Single and paired changes in a minibinder against a DUF2017 domain-containing protein

The target was a DUF2017 domain-containing protein.

Target sequence: MAAIDARGDDVVLGLEDNERSLMLTVFTDLAALLAEEEDEDGRPDSENWEARLGLVERPRPQDPALLRLLPDVDPLDEERSQEFRRLTEFDLKQAKAHNVRIVLNGLAKGPSITLNHDEVLAWMKGLNDLRLVLSVRLGIDTEEAQEEKYARREELEESEELTLTLYDFLTWIQDRLTTTLLSDLPGDDE

Starting binder sequence: MKEVRKIIRKAIKIFNLTDFKDPEDIYFMMDFLINFLKKHNSKAKKFSKEELYKEFYEIYKEFIKR

Here is the predicted structure of the unmutated complex.
């Protein structure tokens, strides 16, 4: 059974062999996905990025307030704002790949994994990225779709049930890491 | 709501949410944190996810305004 404990400023994550092997496999797959997009960074393939990455087809929050979370949005020129996001996508992919590498390095150290604060943050971001990919594959990237999937969980095919179990496991790890980060803070209001 | 806002501020600081560049990552992390709050905090359970999302968003805006 996986366990997560705080040890001073560090977090100790204990994974069983099957859990660690599963995480190594799926984060290796995520690393490969991120690298394949870099390999397709030729000009024709790069220009197909936005269309193929689901910027048009990917489910998006329909709340206009969520779109206002975008930094540096110019309300007078929507095209300029979209070009800014495209120009920074390569840097975003490199940052995501870096976080995934930190996760893989931690997993390789053995069944007992000690993470400092920066490594916990990298794990949180990597888990968030992987969970997002899985949520799209499972069709649970909206609240309504998620509720429906879990309500009918017993009707899922075996492969989809296993994928949902993986999603739950990753969510549990992220939940436990969050608990240690928020629980270990002093009673500072700020 | 006072205690809930305090936790939201801590989460935004600790996870450096203002340093996220991809809006989908910000949204997905906020959704995770809202679910986390409703799961672990008895005062947060009293509010709908929509209400918590509004509070999270308003506090997040305060951080990027700086």
């Amino acid at each position: 059974m996986a366990a997560i404990d705080a040890r001073g400023d560090d977090v100790v994550l204990g994974l069983e062999d099957n859990e660690r092997s599963l995480m190594l496999t799926v984060f290796t797959d995520l690393a490969a996905l991120l690298a394949e997009e870099e390999d397709e960074d030729g000009r024709p393939d790069s220009e197909n990025w936005e269309a193929r990455l689901g910027l048009v087809e990917r489910p998006r929050p329909q709340d206009p307030a969520l779109l206002r979370l975008l930094p540096d949005v110019d309300p007078l020129d929507e095209e300029r704002s979209q070009e800014f996001r495209r120009l920074t996508e390569f840097d975003l992919k490199q940052a995501k790949a870096h976080n995934v590498r930190i996760v893989l390095n931690g997993l390789a150290k053995g069944p007992s994994i000690t993470l400092n604060h920066d490594e916990v943050l990298a794990w949180m971001k990597g888990l968030n990225d992987l969970r997002l990919v899985l949520s799209v594959r499972l069709g649970i990237d909206t609240e309504e779709a998620q509720e429906e999937k879990y309500a009918r969980r017993e009707e899922l095919e075996e492969s989809e049930e296993l994928t949902l179990t993986l999603y739950d496991f990753l969510t549990w790890i992220q939940d436990r890491l969050t608990t240690t980060l928020l629980s270990d803070l002093p009673g500072d209001d700020e | 709501m006072k205690e809930v806002r305090k936790i939201i501020r801590k989460a935004i600081k600790i996870f450096n949410l203002t340093d996220f560049k991809d809006p989908e990552d910000i949204y997905f992390m906020m959704d995770f944190l809202i679910n986390f709050l409703k799961k672990h905090n008895s005062k947060a359970k009293k509010f709908s996810k929509e209400e918590l999302y509004k509070e999270f968003y308003e506090i997040y805006k305060e951080f990027i305004k700086r």

All structures and binding effects described here were computed, and would need confirmation by experiment.

The changes F32L and Y53Q together seemed to diminish predicted affinity relative to the starting design, which remained the current lead. In binder helix 2, F32 had rested against target Q174, D175 and T178. The smaller leucine kept only Q174, the binder shifted, and its D25 lost a salt bridge to target K96. Position 53, in binder helix 3, made no persistent contact as either residue. Reduced packing at position 32 was a plausible cause, although this pair could not establish it.

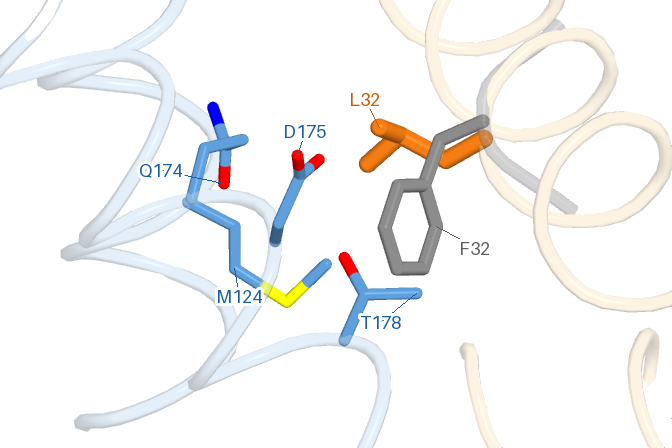
F32L beside target M124, Q174, D175 and T178, with the old binder overlaid on the new pose, the old side chain gray, the new one orange and target residues blue. These views use one predicted model apiece and draw its polar contacts as dashes; the description keeps to bonds found in a majority of the models.

With F36Q, predicted binding weakened sharply. Binder F36, a turn further along helix 2, had covered target D175, T178, T179 and L182, whereas glutamine touched only D175. A flexible, polar amide was probably a poor substitute for a ring lying across threonine methyl groups and a leucine.

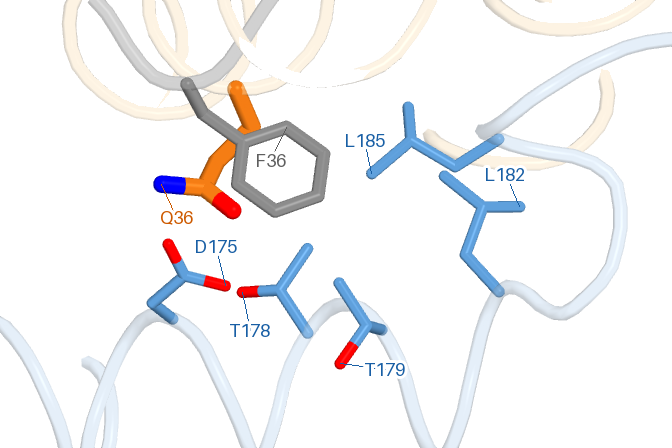
F36Q with target D175, T178, T179, L182 and L185.

Binding-wise, the K21D/F36L variant was predicted to be impaired. Binder K21, in the loop before helix 2, had leaned on target L92, which aspartate only grazed. Leucine at position 36 retained target D175 and T178 and reached L185, but gave up T179 and L182. Hydrophobic character alone thus did not reproduce the ring's coverage.

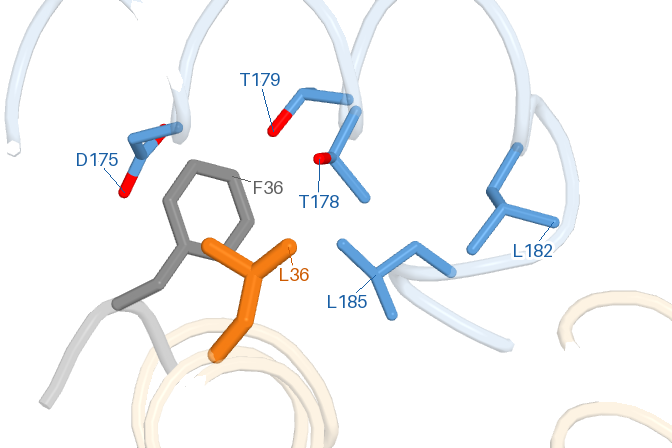
F36L with target D175, T178, T179, L182 and L185.

The variant carrying K21D alone was expected to bind about as well as the current lead, and was not adopted. The contact with target L92 disappeared and the binder moved, apparently at little cost. This pointed to F36L as the likelier source of the preceding loss.

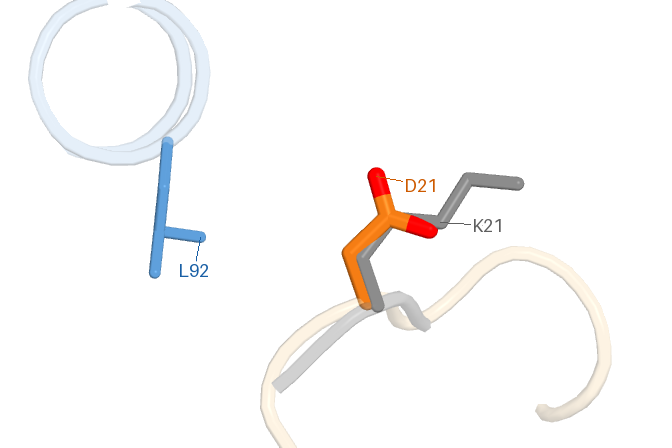
K21D with target L92.

The sequence containing K10W bound more loosely in the prediction. Both lysine and tryptophan at this position in binder helix 1 lay against target L185, so the contacts did not explain the result. Removing a positive charge near target D184 and D188 may have contributed.

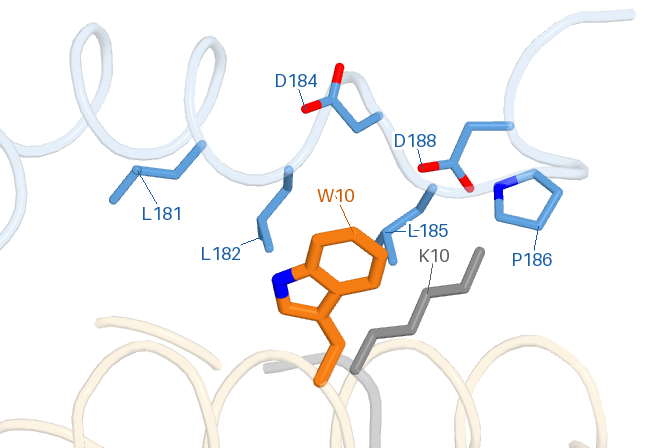
K10W with target L181, L182, D184, L185, P186 and D188.

D25E combined with F32H appeared to lower computed affinity. Binder D25, early in helix 2, had formed a salt bridge with target K96 and a hydrogen bond to N128 involving the backbone. In a shifted pose, the longer glutamate lost both while remaining near the like-charged target D129. Histidine at position 32 kept target Q174 and hydrogen-bonded to T178, but no longer packed against D175 or T178. Either change could have been responsible.

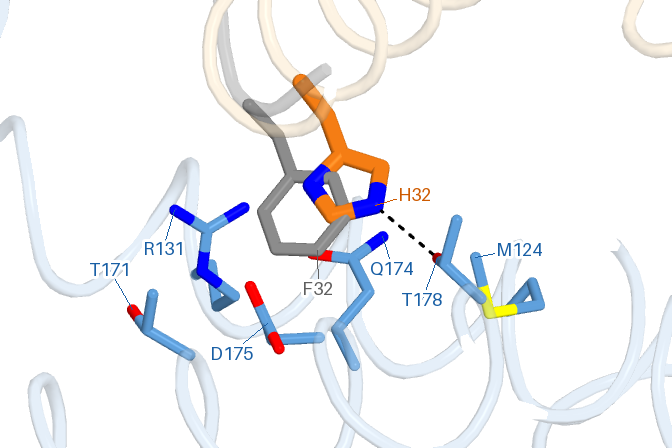
F32H with target M124, R131, T171, Q174, D175 and T178.

With Y53K, modelled binding held steady, and the current lead was kept. Neither side chain engaged the target consistently. This tolerance suggested that F32L, more than Y53Q, had weakened the first variant.

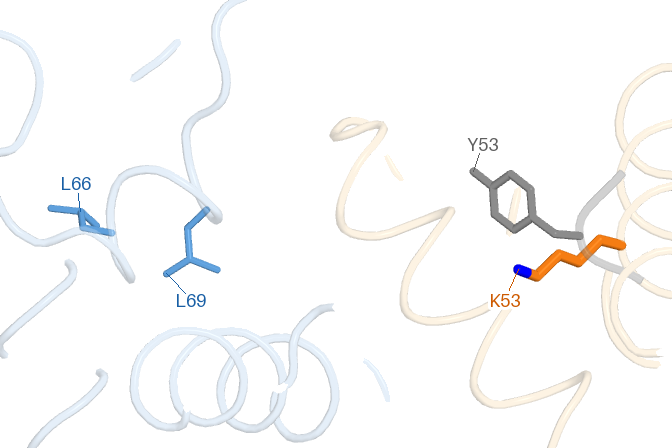
Y53K with target L66 and L69.

In predicted binding, the F15V/E24K variant was improved, and it became the current lead. F15, in binder helix 1, had packed against target M124, T178 and L181, while valine only brushed L121, M124 and K125. At the start of binder helix 2, E24 had made glancing contacts, whereas lysine lay against target L55 and R58. Its long aliphatic stem may have suited that surface despite the arginine's like charge. Binder I7, I14 and N41 also gained contacts with target P186, L182 and the P186 backbone, respectively. Neither change was tested alone, so the credit could not be divided.

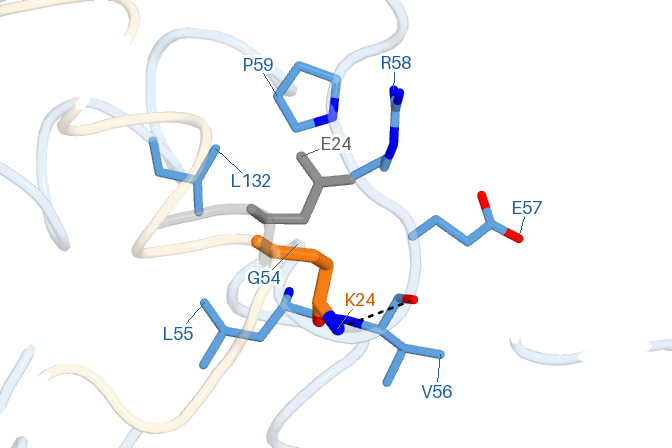
E24K with target G54, L55, V56, E57, R58, P59 and L132.

The F20V/Y53R variant was expected to match the current lead, which stayed in place. Valine in the binder loop largely gave up the packing of F20 against target K125. Y53, which in this lead touched target L66, became an arginine that only skimmed target E143. Neither aromatic contact appeared essential, though compensation between the changes was possible.

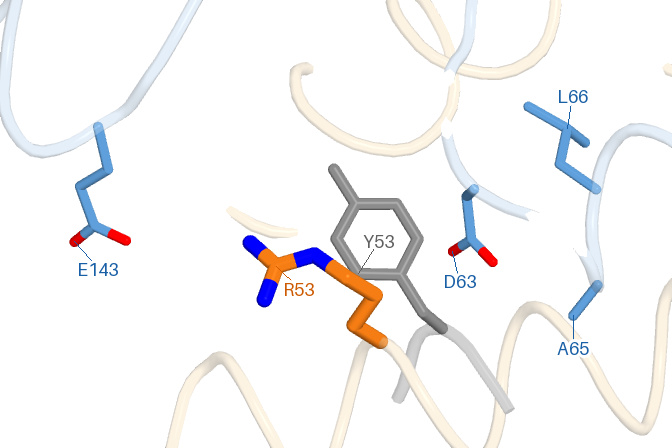
Y53R with target D63, A65, L66 and E143.

The sequence containing Y60F bound with essentially unchanged predicted tightness and was set aside. Without its hydroxyl, this ring in binder helix 3 no longer stayed against target L69, implying that the contact contributed little.

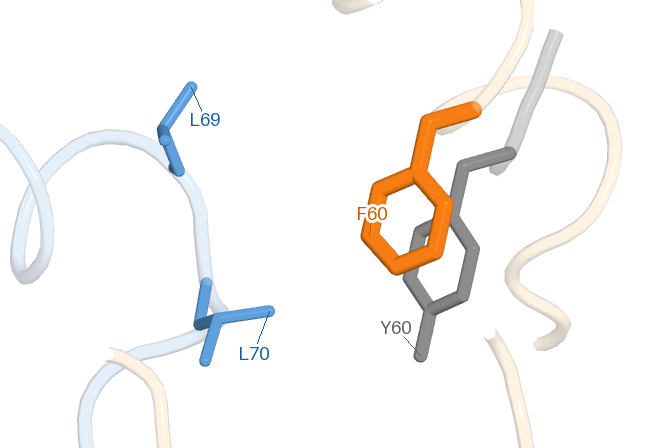
Y60F with target L69 and L70.

S42K seemed to leave computed affinity intact and was not carried forward. Serine, in the binder loop after helix 2, had scarcely reached target G187, and lysine found no lasting partner, consistent with a peripheral position.

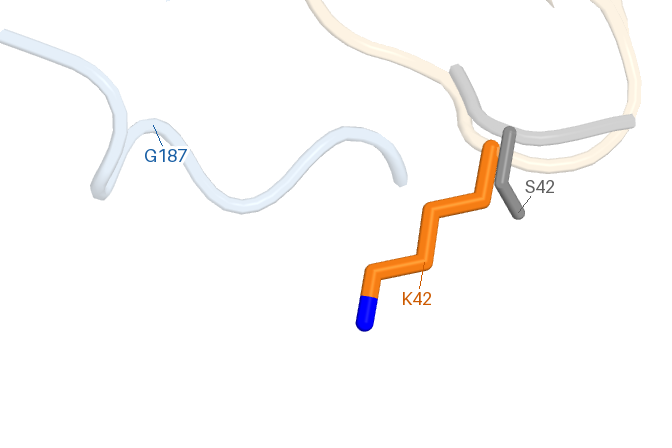
S42K with target G187.

With I14K, predicted binding improved, and the variant became the current lead, retaining F15V and E24K. Isoleucine in binder helix 1 had contacted target L181 and L182, and lysine kept only L182. As the binder shifted, its D19 formed a salt bridge with target K125 and its F36 regained L182, while its Y57 left target R68 and L69. The benefit may have arisen from this repositioning, or from added positive charge facing an acidic target, since K14 itself formed no salt bridge.

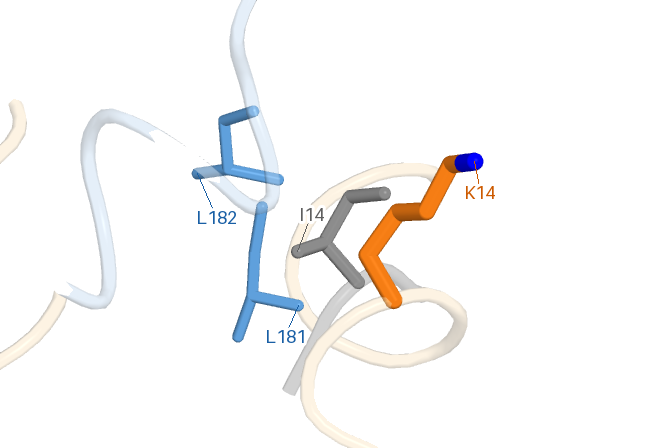
I14K with target L181 and L182.

Binding-wise, the A11T/F32Y variant was computed to be unchanged, and it was not kept. Threonine in binder helix 1 made firmer contact with target L182 than alanine had. Tyrosine preserved the ring's packing against target Q174, D175 and T178 and added hydrogen bonds to this patch. However, target D175 lost its packing with binder F36, its salt bridge with K39 and its hydrogen bond with H40, so gains and losses may have cancelled.

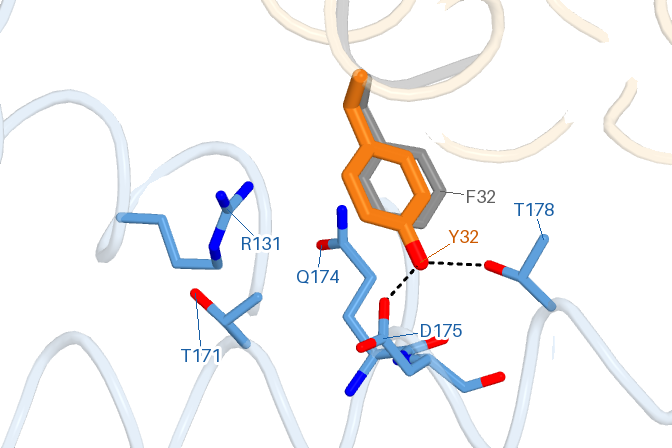
F32Y with target R131, T171, Q174, D175 and T178.

The F32V variant was expected to bind far less tightly than the current lead. The short, branched valine reached only target T178, abandoning Q174 and D175. The binder shifted, and although its K14 paired with target D184, the salt bridges from binder D19 to target K125 and from binder D25 to target K96 broke. Together with the leucine, histidine and tyrosine variants, this suggested that a large ring here held the binder in register.

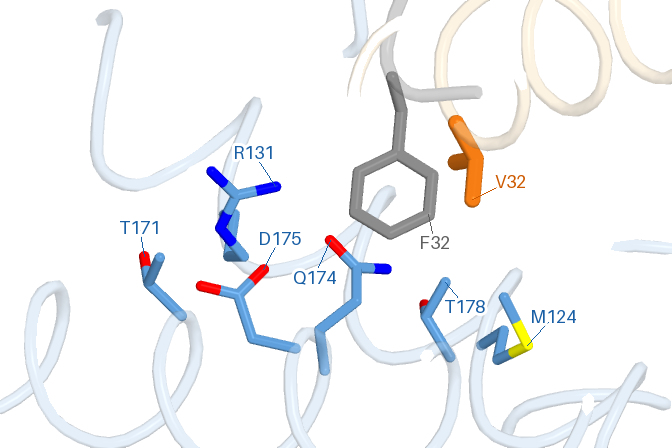
F32V with target M124, R131, T171, Q174, D175 and T178.

The sequence containing F63V bound about as tightly in the prediction, leaving the current lead in place. This position in binder helix 3 had no stable target contact before or after the change.

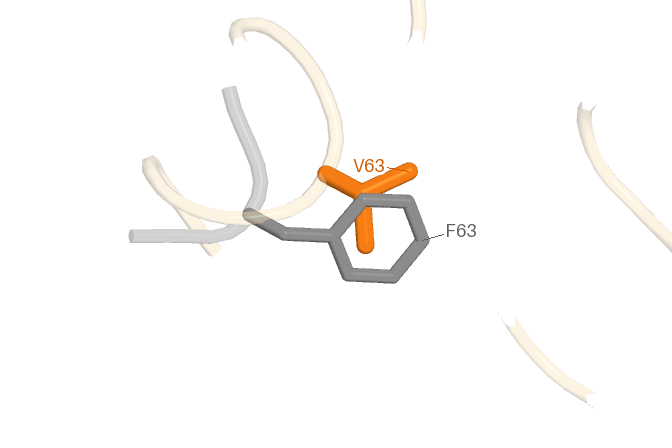
F63V, with no target residue close enough to be drawn.

The best design overall carried I14K, F15V and E24K. It was predicted to bind far better than the starting design, with a confidently modelled interface.

Final binder sequence: MKEVRKIIRKAIKKVNLTDFKDPKDIYFMMDFLINFLKKHNSKAKKFSKEELYKEFYEIYKEFIKR

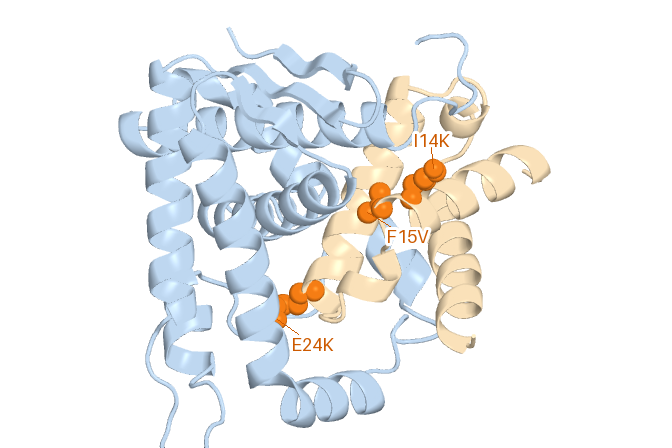
The whole final complex, with the target pale blue, the binder pale orange and side chains that differ from the start shown as orange spheres.

Overall, the predictions favored large aromatic side chains on binder helix 2: phenylalanine at position 32, or possibly tyrosine, against target Q174, D175 and T178, and phenylalanine at position 36 against target D175, T178, T179 and L182. Binder F28 and M29 extended this surface around target N128, and binder K39 and H40 engaged target D175, though none of these was varied. The preferred design also kept a short acidic side chain at binder position 25 for target K96 and lysine at position 10, which finally paired with target D184. It added lysine at position 14 and the combination of V15 and K24. Binder positions 20, 21, 42, 53, 60 and 63 appeared tolerant of the replacements tried. The predictions argued against tryptophan at binder position 10 and, most strongly, against smaller aliphatic or polar side chains at positions 32 and 36.